The target is an enamine/imine deaminase from Bacteroidota: MKRILFSLSALCLGCLIFSQNKNQNKIMDQTNKTSVTNKNPKTLFDPTPFAFSHATSAEGKGQYVFISGQSGGEDLKHSLSEDFRTQVKYSLKNLETVLAEYGAGVAEVLKITILIVDHDQEKLKIWTEEMHNTWKKNTFPASTLIPVPKLALDHMLIEVDAIAFIKK

The starting design is an 87-residue minibinder: GEEEELEAFLLTYESSAESLKKTIEYAKEAEDEEELRKLGSSFELTYDFIMDFKRFTEEQRKEIEKLGKEFEKEFEKRKKELKKLKQ

Predicted complex (target, then binder):
């Protein structure tokens, strides 16, 4: 009954657009304050179940860290599981390893870009679950997910890059 | 392992349920029909997403279905209120 009320037309137009709302960001004097915020406008769909924010911003004194795409490599030989979820878990673990070199964790990540080989809805669900498990109740980063036909190595199924900001 | 995967699902479920609850509250206060339509689209997107997972307990599924029925009620109520304001 309820699914009849929410017929297909609304899903086609509003649900696939990723956007940032820059007009609502707080402007702060960098010499006096440091802030990190996220914005999820009420007039856009709620991205939190999907493990991202429509926008993040940082102002003030701090360190930006630009993190190269992390594969699901498991060890120094770059061993790759054939299992997509396992590669996701290791890609996020590898991201955390790089963040830890700066004394940071996932809470400091502002933006990620996710490249998934032959993306589909099952892979979206796996990705979303592992994002929730990794971020827990922390604020999610801004995110762009890009389906790709191949990555740098034939067996790579996912690659995740990130931009982080560490308050000083 | 399997315990970590169940925790990942639980966190996803809780986030989805909270989003659905917030969207119901926003629908009660939508300022115009366009905002209300967008809230309906947002609700359906989250509802269909979480209902597609296999890991539901019966109790969790019933809770989401209850939120769906509540949204339908509040959506139609607010839609009627907004039509009266335009007249």
């Amino acid at each position: 009954m309820k699914r009849i009320l929410f017929s297909l037309s609304a899903l086609c137009l509003g649900c696939l657009i990723f956007s940032q709302n820059k007009n609502q960001n707080k402007i702060m004097d960098q010499t006096n304050k440091t802030s990190v915020t996220n914005k999820n406008p009420k007039t856009l769909f709620d991205p939190t179940p999907f493990a991202f924010s429509h926008a993040t911003s940082a102002e003030g004194k701090g360190q930006y860290v630009f993190i190269s795409g992390q594969s699901g490599g498991e060890d120094l030989k770059h061993s790759l599981s054939e299992d997509f979820r396992t590669q996701v878990k290791y890609s996020l673990k590898n991201l955390e390893t790089v963040l830890a070199e700066y004394g940071a964790g996932v809470a400091e990540v502002l933006k990620i870009t996710i490249l998934i080989v032959d993306h589909d809805q099952e892979k979206l669900k796996i990705w979303t679950e592992e994002m929730h498990n990794t971020w827990k109740k922390n604020t999610f980063p801004a995110s762009t997910l890009i389906p790709v036909p191949k990555l740098a190595l034939d067996h790579m199924l996912i690659e995740v890059d990130a931009i982080a900001f560490i308050k000083k | 392992g399997e315990e970590e995967e169940l925790e990942a699902f639980l966190l996803t479920y809780e986030s989805s349920a909270e989003s659905l609850k917030k969207t119901i509250e926003y629908a009660k206060e939508a300022e115009d029909e366009e905002e209300l339509r967008k809230l309906g689209s947002s609700f359906e997107l989250t509802y269909d997403f979480i209902m597609d997972f296999k890991r539901f307990t019966e109790e969790q599924r019933k809770e989401i279905e209850k939120l769906g029925k509540e949204f339908e009620k509040e959506f139609e109520k607010r839609k009627k209120e907004l039509k009266k304001l335009k007249q």

The site on the target includes a stretch from Lys42 to Phe50, with nonpolar Phe45, Pro49 and Phe50, and a more polar helical face bearing Lys125, Thr128, Glu129, His132 and Asn133. Arg85, Lys89 and Lys136 add positive charge. The binder meets this surface with its first two helices and the loop after them. None of these binders has been made or assayed; all structures and binding effects are computed. Each variant is compared with the parent, the best design up to that point.

The first variant changes the binder's glycine 1 to serine and serine 16 to alanine. The old residues only graze the target's Lys89 and Pro49, respectively. Once the changes are introduced, the predicted interaction strengthens, and this variant becomes the parent. The contacts remain marginal and do not explain the gain, though alanine may help stabilize the first helix.

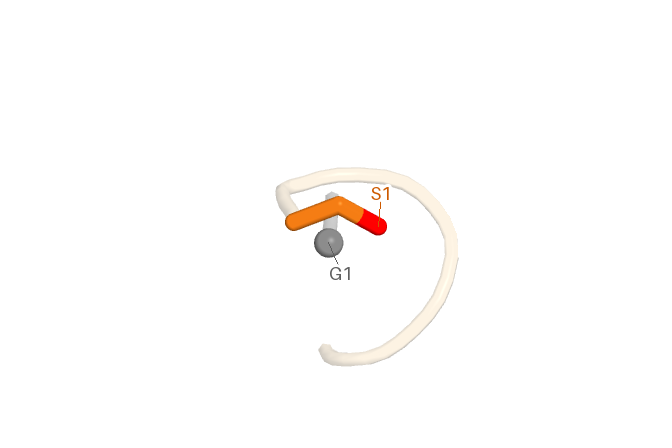
Glycine 1 to serine, with the old side chain gray and the new one orange; target residues, blue in these close-ups, are too distant to appear here. Only one of the repeated predictions is pictured each time, with dashes for its possible hydrogen bonds; the discussion ignores those that don't recur across predictions.

Next come glutamate 7 to aspartate, alanine 8 to isoleucine, leucine 11 to valine and phenylalanine 53 to tyrosine. On the target, the glutamate pairs with Lys136, the alanine meets Glu129 and Asn133, the leucine His132 and Asn133, and the phenylalanine Lys125 and Glu129. Predicted association is strongly disfavored relative to the parent. No reliable arrangement of the complex emerges, so the cause is uncertain; two new β-branched residues may sit poorly in the helix.

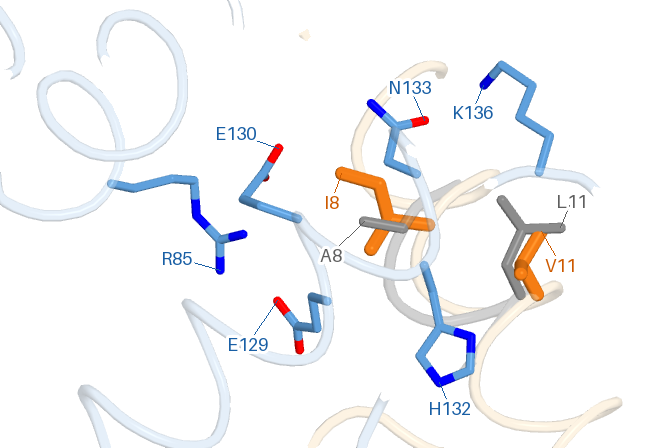
Alanine 8 to isoleucine and leucine 11 to valine, near the target's Glu129, His132 and Asn133.

Glutamate 5 to isoleucine and aspartate 52 to asparagine remove two binder acids that form salt bridges with the target's Arg85 and Lys125. The calculation gives a loss in affinity. Both new residues still touch those partners, but without charge pairing, which probably accounts for the loss. The binder's Ser15 also shifts its hydrogen bond from the target's Thr48 backbone to Asn138.

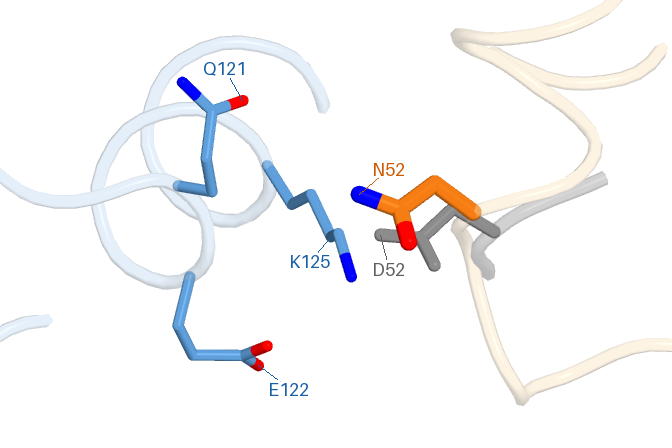
Aspartate 52 to asparagine, beside the target's Glu122 and Lys125.

Another variant combines glutamate 3 to aspartate, leucine 11 to tyrosine, threonine 12 to serine and phenylalanine 53 to serine. The glutamate has no lasting partner, the leucine and threonine share the target's His132, and the phenylalanine lies along its Lys125 and Glu129. In short, predicted binding is much worse. The binder cannot be placed with confidence; both serines remove nonpolar surface, a plausible but unisolated cause.

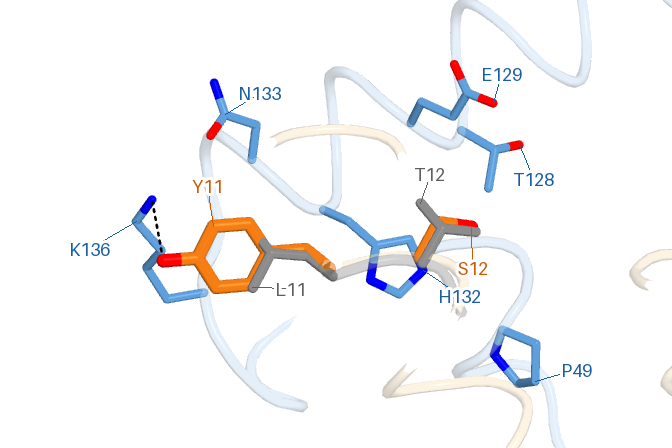
Leucine 11 to tyrosine and threonine 12 to serine, around the target's His132.

Phenylalanine 9 to leucine and leucine 11 to methionine alter the first helix, where the phenylalanine brushes the target's Glu129 and the leucine rests against His132 and Asn133. Binding is expected to be greatly reduced. The binder's Leu9 remains peripheral, while Met11 keeps the target's His132 and trades Asn133 for Lys136. Flexible methionine may fit less snugly, or the lost ring may have supported the binder's own fold.

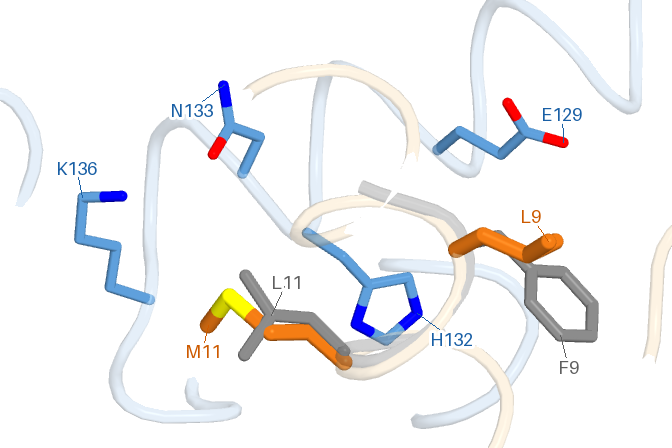
Leucine 11 to methionine and phenylalanine 9 to leucine, near the target's Glu129, His132, Asn133 and Lys136.

Phenylalanine 49 to methionine and phenylalanine 53 to leucine replace two binder rings, one against the target's Phe50 and Thr128, the other against Lys125 and Glu129. With these changes, the modelled interaction weakens sharply. The binder shifts, with Met49 touching the target's Pro49 and Phe50, and Leu53 retaining only Lys125. Hydrophobicity alone seems insufficient: broad, rigid rings probably fill this space better.

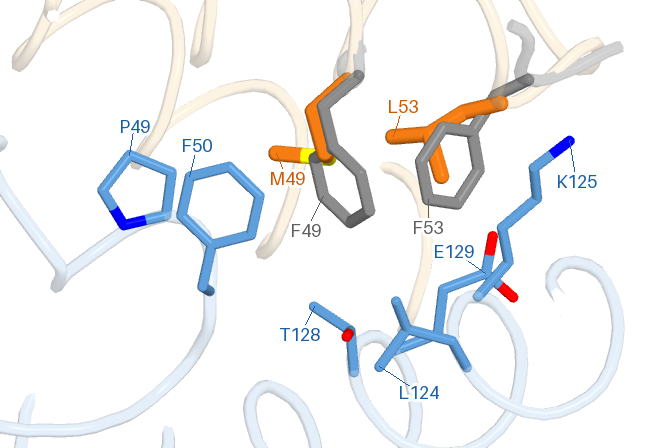
Phenylalanine 49 to methionine and phenylalanine 53 to leucine, among the target's Phe50, Lys125, Thr128 and Glu129.

Alanine 8 to valine and threonine 12 to serine affect residues one turn apart, facing the target's Glu129 and Asn133, and its His132, respectively. Computed association falls far below the parent's. The same partners remain, so the contacts offer no explanation. Valine may crowd a close approach between helices, while serine lacks a methyl group that may be useful.

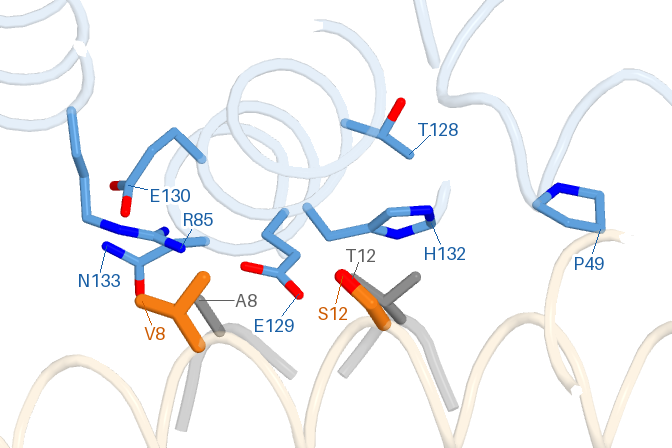
Alanine 8 to valine and threonine 12 to serine, facing the target's Glu129, His132 and Asn133.

Threonine 12 to histidine comes with serine 15 to tyrosine. The threonine touches the target's His132, and the serine hydrogen-bonds to its Thr48 backbone. The prediction is a large loss in affinity. No dependable binding geometry is found, perhaps because two rings cannot fit where small side chains sat.

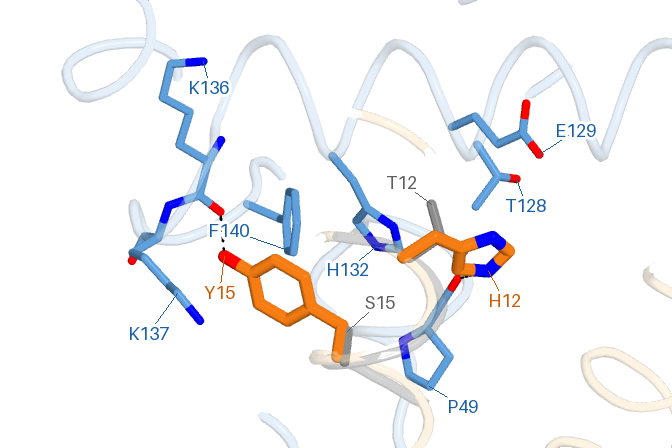
Serine 15 to tyrosine and threonine 12 to histidine, near the target's Pro49, Thr128 and His132.

Alanine 16 to glutamate and tyrosine 26 to lysine replace a residue skimming the target's Pro49 and a ring lying against its Lys42. The predicted verdict is much worse. The binder's position becomes uncertain. Glutamate might bring charge too near a nonpolar patch, and the new lysine might repel the target's Lys42.

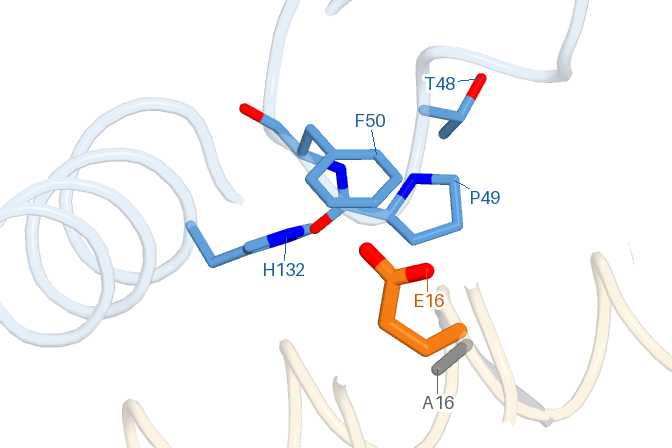
Alanine 16 to glutamate, laid onto the parent's pose near the target's Thr48, Pro49 and Phe50.

The next variant carries threonine 12 to methionine, serine 15 to valine, tyrosine 26 to arginine and phenylalanine 53 to glutamine. In order, the old residues engage the target's His132, Thr48 backbone, Lys42, and Lys125 with Glu129. Modelled binding is severely reduced. The binder docks differently: Met12 finds the target's Phe45, Val15 its Pro49 and Phe50, and Arg26 hydrogen-bonds to His132, Trp135, Lys136 and Asn138, while Gln53 has no stable partner. These new contacts apparently cannot replace the original fit.

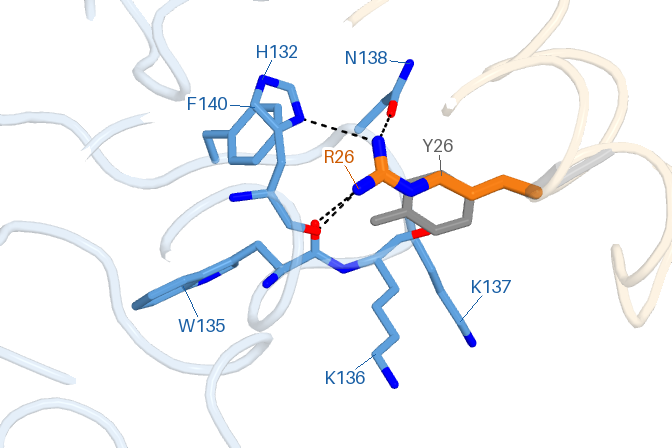
Tyrosine 26 to arginine, with the old binder laid onto the new pose near the target's His132, Trp135, Lys136 and Asn138.

Serine 15 to asparagine and phenylalanine 49 to isoleucine change the residue bonded to the target's Thr48 backbone and the ring against its Phe50 and Thr128. Once they are introduced, the predicted interaction weakens greatly. The complex has no trustworthy pose. Losing the ring is a reasonable suspect, as with methionine there, though asparagine may contribute.

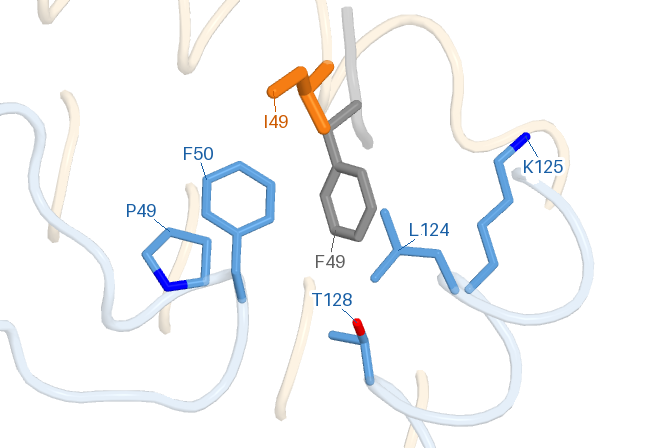
Phenylalanine 49 to isoleucine, near the target's Pro49, Phe50 and Thr128.

Leucine 11 to tyrosine and tyrosine 26 to lysine now appear together, replacing the binder's contacts with the target's His132 and Asn133, and with Lys42. Predicted association is disfavored relative to the parent. The binder's Tyr11 keeps only the target's His132, and Lys26 makes no sustained contact, so lost packing is the likely cost. The decline is milder than in the earlier variants containing either change, suggesting that their companion changes also mattered.

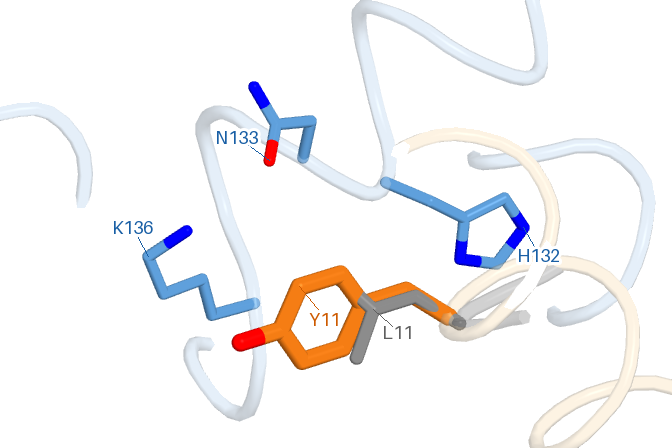
Leucine 11 to tyrosine, beside the target's His132, Asn133 and Lys136.

Threonine 12 to valine is combined with arginine 55 to lysine, phenylalanine 56 to isoleucine and lysine 79 to leucine. In the parent, only the threonine has a steady partner, the target's His132. The calculation gives a gain in affinity, and all four changes pass into the new parent. The binder's Val12 touches the target's Thr128, Glu129 and His132, while Lys55 forms a salt bridge with Glu129 despite the nearby positive Arg85. The other two stay off the interface.

Valine keeps threonine's shape but replaces its hydroxyl with a methyl, which may suit this spot better than serine, histidine or methionine, although no change is isolated. The gain comes even as the binder's Ser15 loses its hydrogen bond to the target's Thr48, and Ala8 its contact with Asn133.

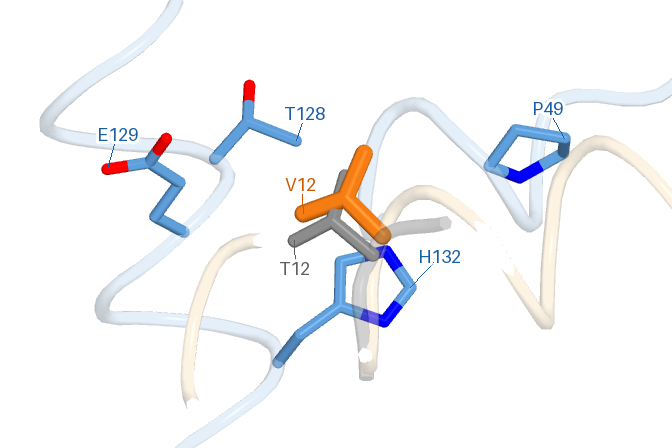
Threonine 12 to valine, among the target's Pro49, Thr128, Glu129 and His132.

From this parent come leucine 11 to valine, lysine 22 to glutamate, tyrosine 26 to aspartate and phenylalanine 49 to tyrosine. The lysine has no regular partner; the others meet the target's His132 and Asn133, Lys42, and Phe50 and Thr128, respectively. In sum, predicted binding is far worse. No convincing pose remains. Possible causes include shortened side chains, a buried hydroxyl and new negative charge near the target's Asp46.

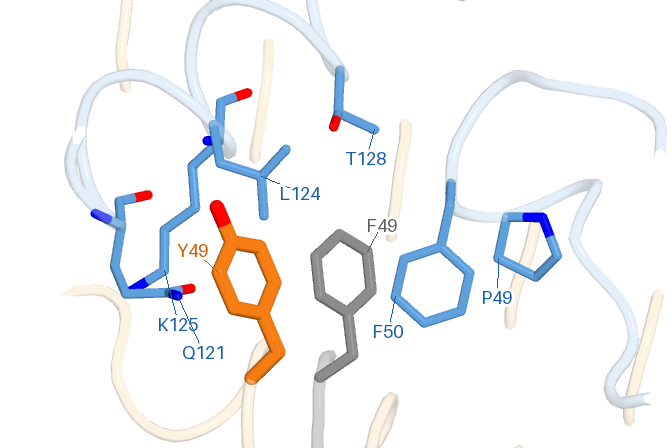
Phenylalanine 49 to tyrosine, laid onto the parent's pose near the target's Phe50, Lys125 and Thr128.

Alanine 17 to lysine and threonine 46 to valine change one binder residue away from the interface and one against the target's Pro49. Expected binding is essentially unchanged, and the parent is kept. The lysine finds no partner and the valine preserves the proline contact, suggesting that the hydroxyl is dispensable. A salt bridge appears between the binder's Lys22 and the target's Asp46, without net benefit.

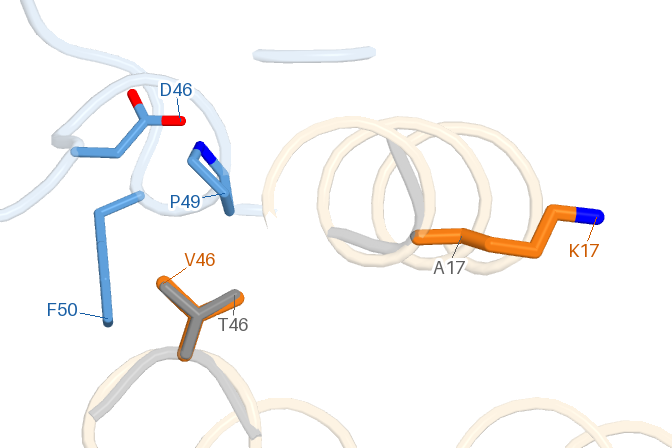
Threonine 46 to valine and alanine 17 to lysine, shown with the target's Asp46, Pro49 and Phe50.

Glutamate 5 to arginine, alanine 8 to leucine, leucine 11 to proline and aspartate 52 to glutamate come together. The acids pair with the target's Arg85 and Lys125, the alanine touches Glu129, and the leucine His132 and Asn133. With these changes, the computed interaction weakens. The binder's Leu8 reaches the target's Arg85 and Asn133, but Arg5 disengages, Pro11 scarcely meets its partners, and Glu52 keeps only a backbone hydrogen bond to Lys125. The binder's Glu4 also loses its salt bridge to the target's Lys89. Lost charge pairs and a helix disturbed by proline probably outweigh the added contacts.

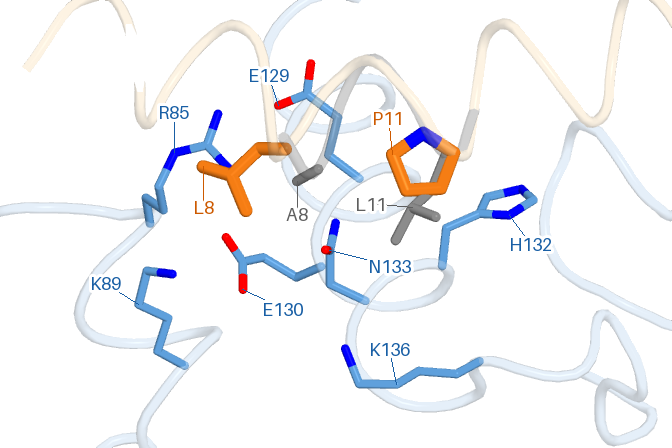
Alanine 8 to leucine and leucine 11 to proline, near the target's Arg85, His132 and Asn133.

Glutamate 5 to tryptophan and serine 19 to glutamate replace the partner of the target's Arg85 and a small residue that hydrogen-bonds to its Asp46 and touches Pro49. Predicted association is heavily disfavored. The tryptophan lies against Arg85 without a salt bridge, the new glutamate presses its charge toward Asp46, and the binder's Leu11 loses the target's Asn133. Trading a hydrogen bond for repulsion plausibly compounds the lost charge pair.

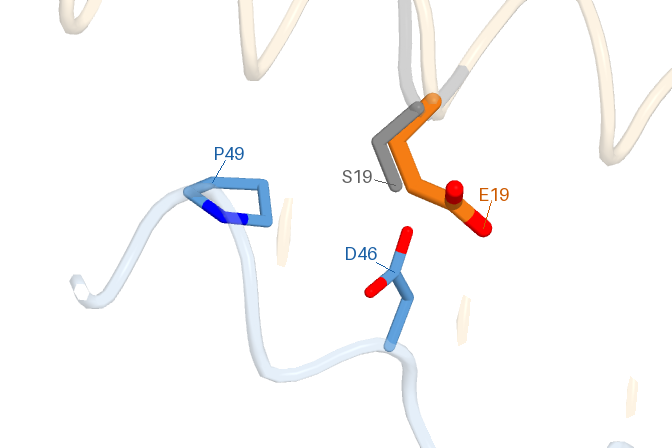
Serine 19 to glutamate, beside the target's Asp46 and Pro49.

Leucine 39 to phenylalanine and leucine 85 to methionine alter a binder residue just reaching the target's Lys42 and another remote from the interface. The prediction is no appreciable change in affinity, so the parent stands. The new ring settles against Lys42, the methionine stays clear, and the binder's Lys22 again pairs with the target's Asp46. Extra contact at this edge seems to add little.

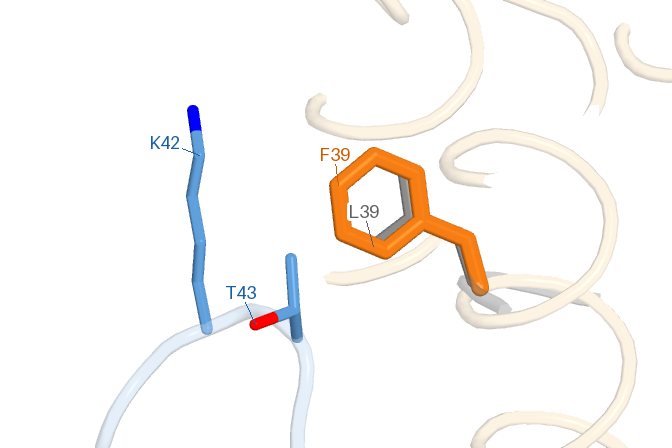
Leucine 39 to phenylalanine, near the target's Lys42 and Thr43.

The best design overall carries Ser1, Val12, Ala16, Lys55, Ile56 and Leu79, and is predicted to bind better than the start, with a confidently modelled interface: SEEEELEAFLLVYESAAESLKKTIEYAKEAEDEEELRKLGSSFELTYDFIMDFKKITEEQRKEIEKLGKEFEKEFEKRLKELKKLKQ

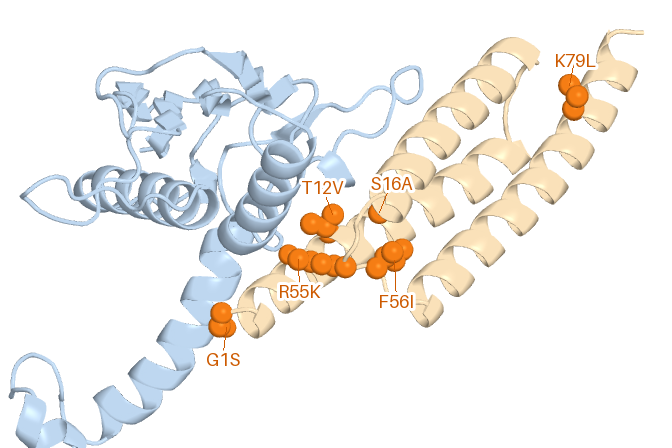
The final complex, with the target pale blue, the binder pale orange and side chains that differ from the start as orange spheres.

The predictions favor a closely fitted nonpolar center, though every variant combines changes and individual preferences remain inferences. The binder's Phe49 covers the target's Phe50 and Thr128, and Phe53 lies along its Lys125 and Glu129; every variant replacing either ring, even with tyrosine, is predicted to fare much worse. Around the target's Glu129 and His132, the favored binder residues are a small alanine at 8, leucine at 11 and compact, nonpolar valine at 12. The binder's Ser42 and Leu45, never varied, cover the target's Phe45, while threonine or valine at 46 serves against Pro49.

Around that center, the predictions favor complementary charge: the binder's Glu4, Glu5, Asp52 and Lys55 pair with the target's Lys89, Arg85, Lys125 and Glu129, respectively. They also favor a small hydrogen-bonding residue at binder position 19, facing the target's Asp46, and tyrosine at 26 against its Lys42. They argue against bulk at binder positions 8 and 15, acids at 16 and 19, charge at 26, and giving up the salt bridges at 5 and 52.